# Tuning a nanobody against an ABM domain

The starting design is a 122-residue nanobody that sits across helices and a strand of its target, an ABM domain-containing protein from Gammaproteobacteria. Every structure and binding effect described here is a computational prediction, with nothing measured.

Target sequence: MKQSIFVTAELKMNINQPREQVMQAIEQFCLDMQSEEGCLQAIATFDDKAPQRVILWEQYQDRAAIDAHFSMPHTQAFIASEVAELVQAFETQQGVKS

Starting nanobody: DVQLVESGGGLVQPGGSLRLSCAASGFTINDYHMGWFRQAPGKEREFIGAIFKGVDFTFYAVSEKGRFTISRDNSKNTLYLQMNSLRPEDTAVYYCAAMSHFSRDESAVDYWGQGTLVTVSS

Residues are numbered sequentially along each chain, not by an antibody scheme. The nanobody's CDR2 supplies a hydrophobic face, with F52, V55, F57 and F59 covering the target's D67, F70, I79 and L86. CDR3 follows the strand. Its H101 rests on target F90, its F102 and R104 form backbone hydrogen bonds with target A89 and V87, and R104 also makes a salt bridge with target E85.

## The strand and the hydrophobic patch

The first variant, H101F/R104V in CDR3, comes out far behind the start in the prediction. It replaces the histidine against target F90 and the arginine paired with target E85 by hydrophobic residues. The nanobody can no longer be placed reliably, and the blame cannot be assigned to either mutation.

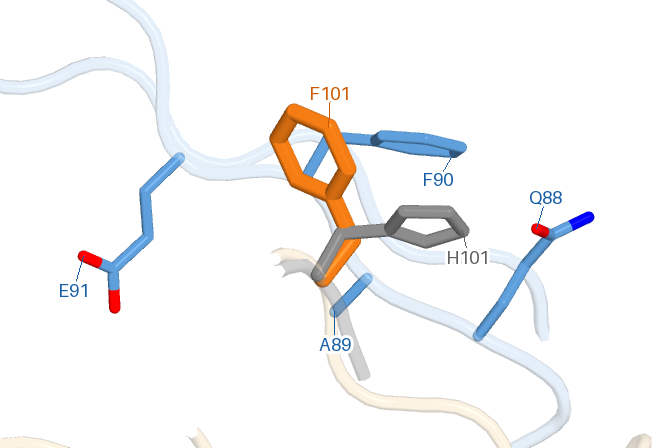
H101F laid onto the starting pose near target Q88, A89, F90 and E91, with the old side chain gray, the new one orange and target residues blue. The close-ups each come from a single predicted structure, whose polar contacts are dashed; some don't hold up in repeat predictions, and the text doesn't count them.

F57W, in CDR2, is predicted to weaken binding. The phenylalanine lies against target F70 and I79, while the tryptophan variant has no dependable pose. The larger ring may be too much for this spot, and the starting design stays.

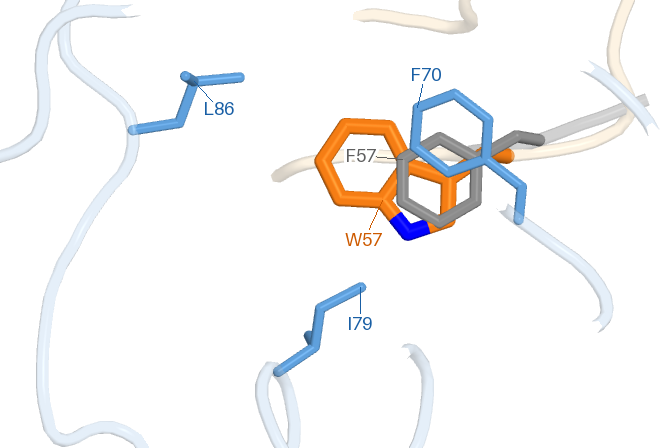
F57W beside target F70, I79 and L86.

## Around target R63 and the strand

G54H leaves predicted affinity about the same. Glycine only grazes target R63, whereas histidine settles against it. The nanobody's neighboring K53 gains a salt bridge with target E91 but also approaches the positive R63, so the effects may cancel. The variant is not kept.

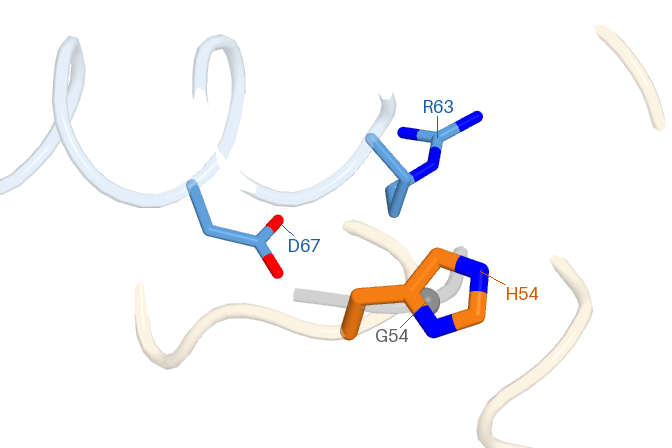
G54H with target R63 and D67.

With G54H/F102Y, the modelled interaction gets stronger, making this the best design so far. H54 again meets target R63, and the nanobody's F59 now reaches target I79. Y102 keeps the phenylalanine's contacts with target L86, V87 and Q88, plus the backbone bond to A89. Since G54H alone changed little, the tyrosine probably supplies the gain, by itself or together with H54. Both mutations carry forward.

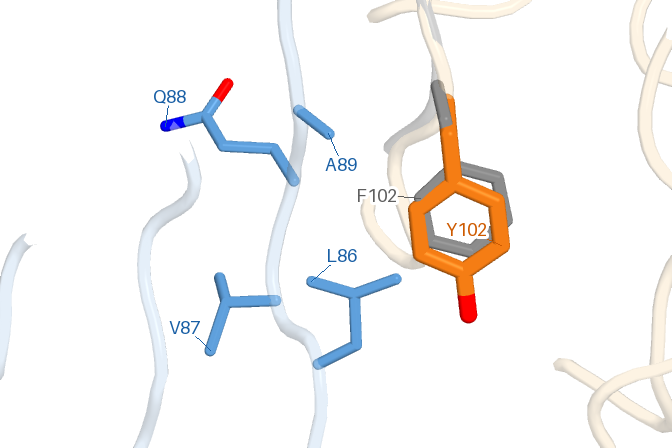
F102Y along target L86, V87, Q88 and A89.

F52R is expected to enhance affinity further, and it is kept. This CDR2 phenylalanine touched target F70 and L86. Arginine gives up L86, still lies against F70 and adds a salt bridge with target E91. A long side chain with a charged tip suits a border between hydrophobic and charged surface, which apparently outweighs its closeness to target R63 and a lost contact between nanobody V55 and F70.

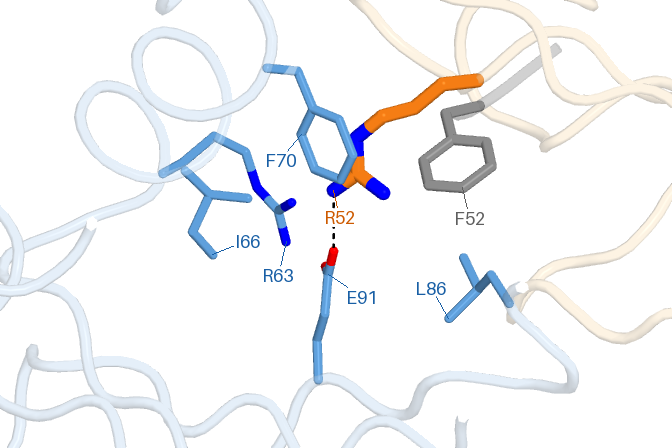
F52R among target R63, I66, F70, L86 and E91.

## Near the acidic E85 and D67

For H54D/R104K, predicted affinity decreases sharply. The ring against target R63 gives way to a small acid, and the arginine at target E85 to a lysine. Both new charges look complementary on paper, yet no reliable pose emerges to show which mutation causes the trouble.

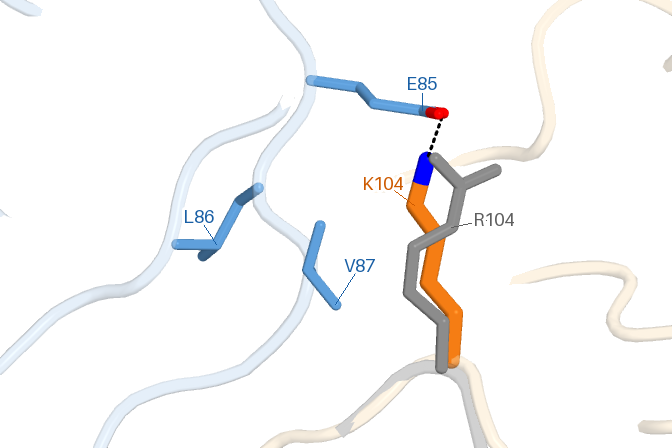
R104K next to target E85, L86 and V87.

F59M/R104M comes out behind in the prediction. In CDR2, M59 holds on to target L86 but loses F70. In CDR3, M104 preserves the packing along the strand and the backbone bond to target V87, but cannot form the salt bridge with E85. Either mutation could be responsible.

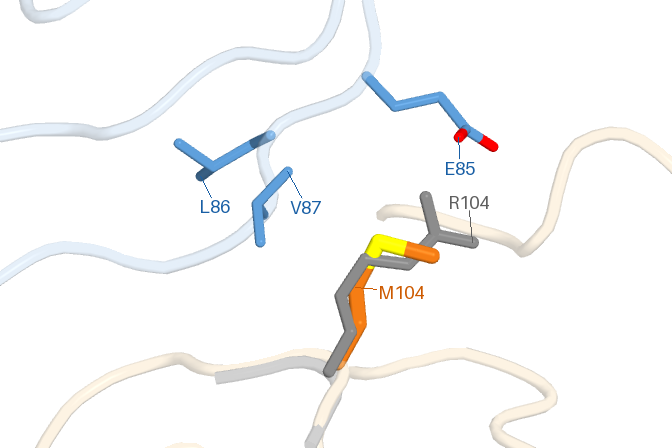
R104M against target E85, L86 and V87.

V55K is predicted to weaken binding greatly. This CDR2 valine sits against target D67, where a lysine might seem a natural partner, but the variant has no trustworthy placement. Perhaps the position needs a compact side chain more than an opposite charge.

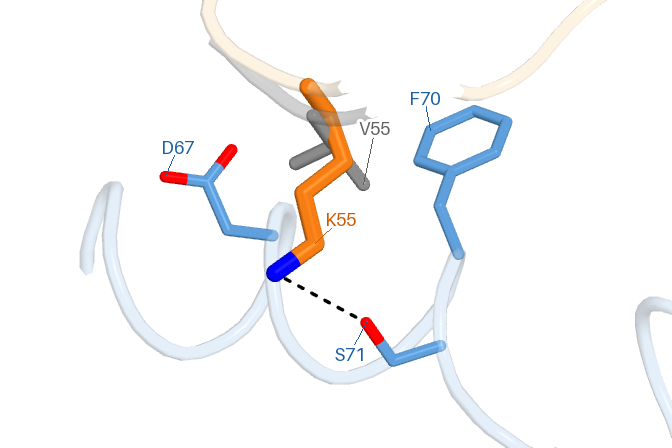
V55K near target D67, F70 and S71.

## CDR3 along the strand

With Y102I, the modelled interaction gets much weaker. In the best design so far, the tyrosine lies across target L86, V87 and Q88 and donates a hydrogen bond to the L86 backbone. Isoleucine retains only the backbone pairing with target A89, suggesting that hydrophobicity cannot replace the ring's shape and reach.

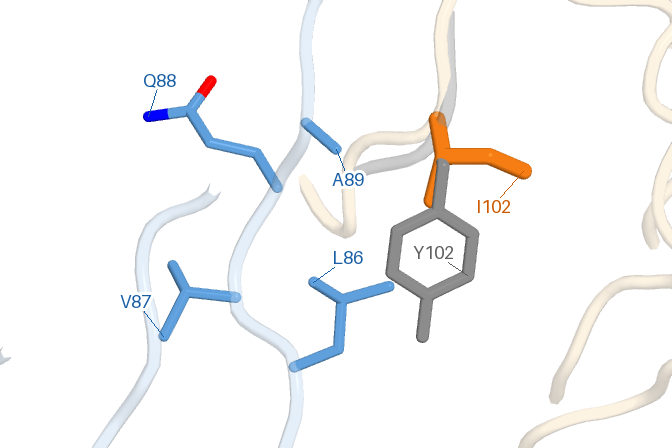
Y102I beside the target strand from L86 to A89.

Y102Q also falls far behind in the prediction. Glutamine keeps the A89 pairing and touches target L86, but loses the hydrogen bond to L86 and the packing against V87 and Q88. Nanobody F57 also parts from target Q76. A flexible polar side chain seems a poor substitute for the ring too.

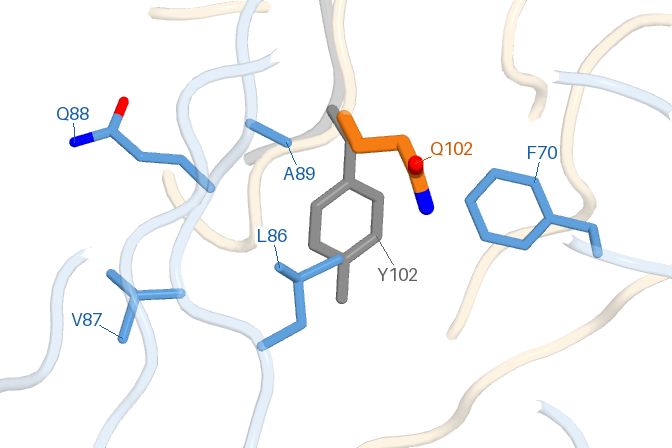
Y102Q with target F70, L86, V87, Q88 and A89.

R104E reverses a charge, and predicted affinity is essentially unchanged. The salt bridge with target E85 becomes a close approach of like charges, while packing against E85 and V87 and the backbone bond to V87 survive. The salt bridge therefore looks dispensable, and its loss is a doubtful explanation for the earlier double mutants. R104 stays in the design.

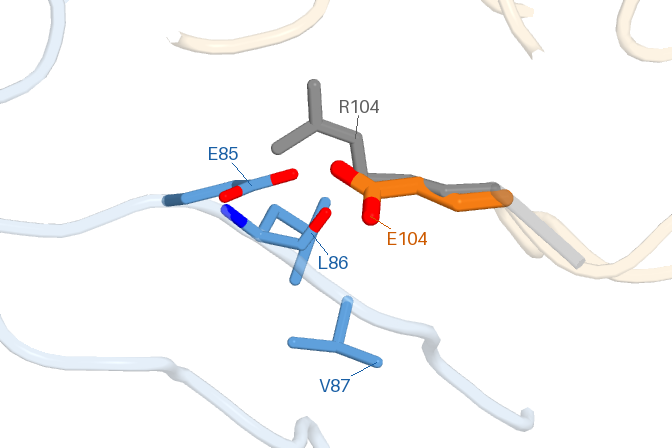
R104E alongside target E85, L86 and V87.

S103T makes no real difference to the modelled interaction and is not kept. Serine and threonine both merely brush target V87 and Q88, so the extra methyl group likely has little to do.

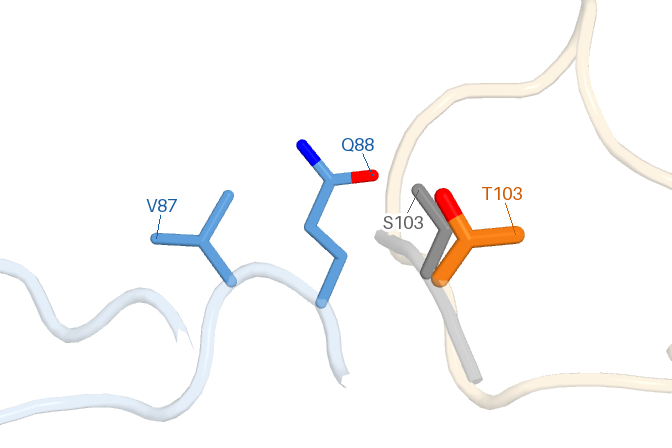
S103T near target V87 and Q88.

## CDR2 between target R63 and E91

K53W/H54Y is expected to reduce affinity substantially. It removes the lysine's salt bridge with target E91 and enlarges the ring next to target R63. Lost charge pairing and crowding are both plausible causes, but the pose is too uncertain to tell them apart.

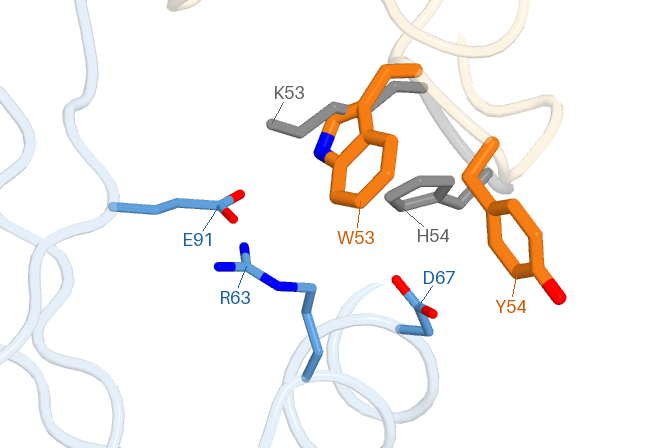
K53W/H54Y with target R63, D67 and E91.

After R52D, predicted affinity decreases steeply. Arginine reached target F70 and E91, whereas the short aspartate makes no lasting contact. Nanobody K53 loses its own bridge to E91 as well, although V55 regains target F70. Charge reversal is costly here, probably because aspartate both lacks reach and repels E91.

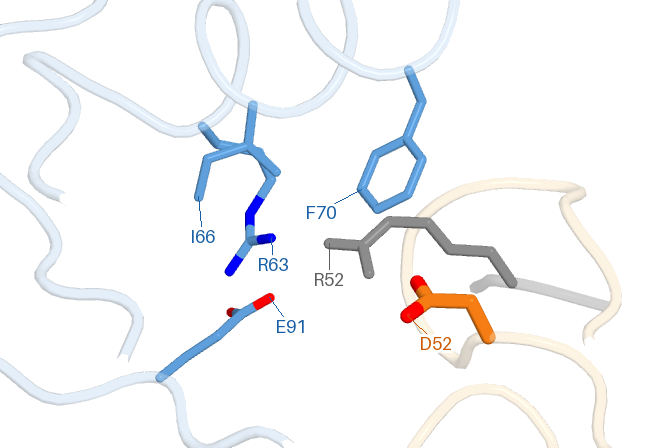
R52D among target R63, I66, F70 and E91.

## From target F70 across to the strand

F59M/Y102F is predicted to weaken binding. M59 only skims target L86 and V87, where phenylalanine pressed against F70 and L86. F102 loses the tyrosine's hydrogen bond to L86 and its packing against V87 and Q88. New contacts elsewhere, including a hydrogen bond from nanobody H101 to target Q88, evidently do not compensate. The result fits a preference for both F59 and Y102 without separating them.

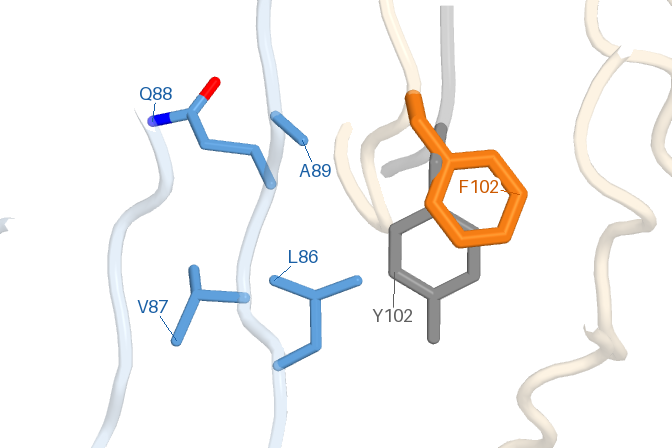
Y102F along target L86, V87, Q88 and A89.

F57T comes out ahead in the prediction and becomes the best design so far. The phenylalanine touched target F70, Q76 and I79. Threonine keeps F70 and adds a hydrogen bond to its backbone, while the nanobody's R52 and H54 both disengage from target R63. The new bond and reduced repulsion at R52 may explain the gain. Together with F57W, this suggests the position favors a small polar residue over bulk.

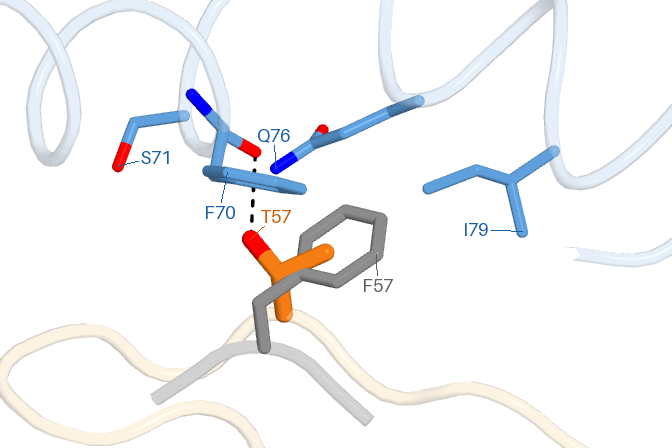
F57T with target F70, S71, Q76 and I79.

With R104Y, the modelled interaction gets far weaker, so arginine is retained. It lay along target E85 and V87 with its backbone bonded to V87, and the tyrosine variant yields no convincing pose. Given that glutamate was tolerated, the rigid ring is a likelier problem than the missing positive charge.

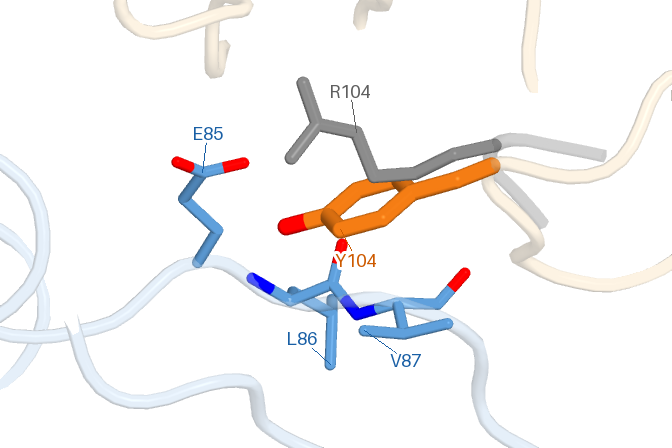
R104Y laid onto the earlier design's pose near target E85, L86 and V87.

## What this target wants

The best design overall carries F52R/G54H/F57T/F102Y. It comes out far ahead of the start in the prediction, with a confidently modelled interface.

Final nanobody: DVQLVESGGGLVQPGGSLRLSCAASGFTINDYHMGWFRQAPGKEREFIGAIRKHVDTTFYAVSEKGRFTISRDNSKNTLYLQMNSLRPEDTAVYYCAAMSHYSRDESAVDYWGQGTLVTVSS

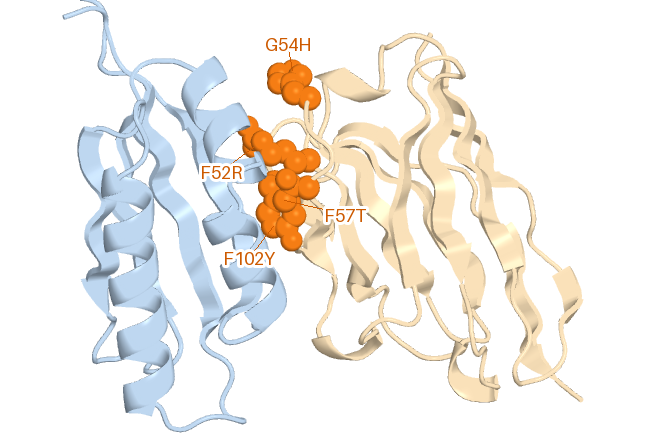
The whole final complex, with the target pale blue, the nanobody pale orange and the side chains that differ from the start as orange spheres.

Along the strand, the predictions favor a CDR3 that pairs its backbone with target V87 and A89. Position 102 does best with tyrosine, whose ring covers target L86 to Q88 and whose hydroxyl reaches the L86 backbone. Position 104 accepts a flexible arginine or glutamate, and 103 takes serine or threonine.

In CDR2, they favor long positive side chains, R52 and K53, at target E91, and a small hydrogen-bonding T57 at target F70. The compact V55 and the histidine at 54 sit against target D67, while F59 covers the hydrophobic patch of target F70, I79 and L86. The case for K53 and F59 is less direct, since they were changed only alongside other residues.

The predictions argue against aspartate at nanobody position 52, lysine at 55, tryptophan at 57, isoleucine or glutamine at 102, and tyrosine at 104. Across this surface, they reward side chains with the shape and reach to suit their site, and a nearby opposite charge is not enough by itself.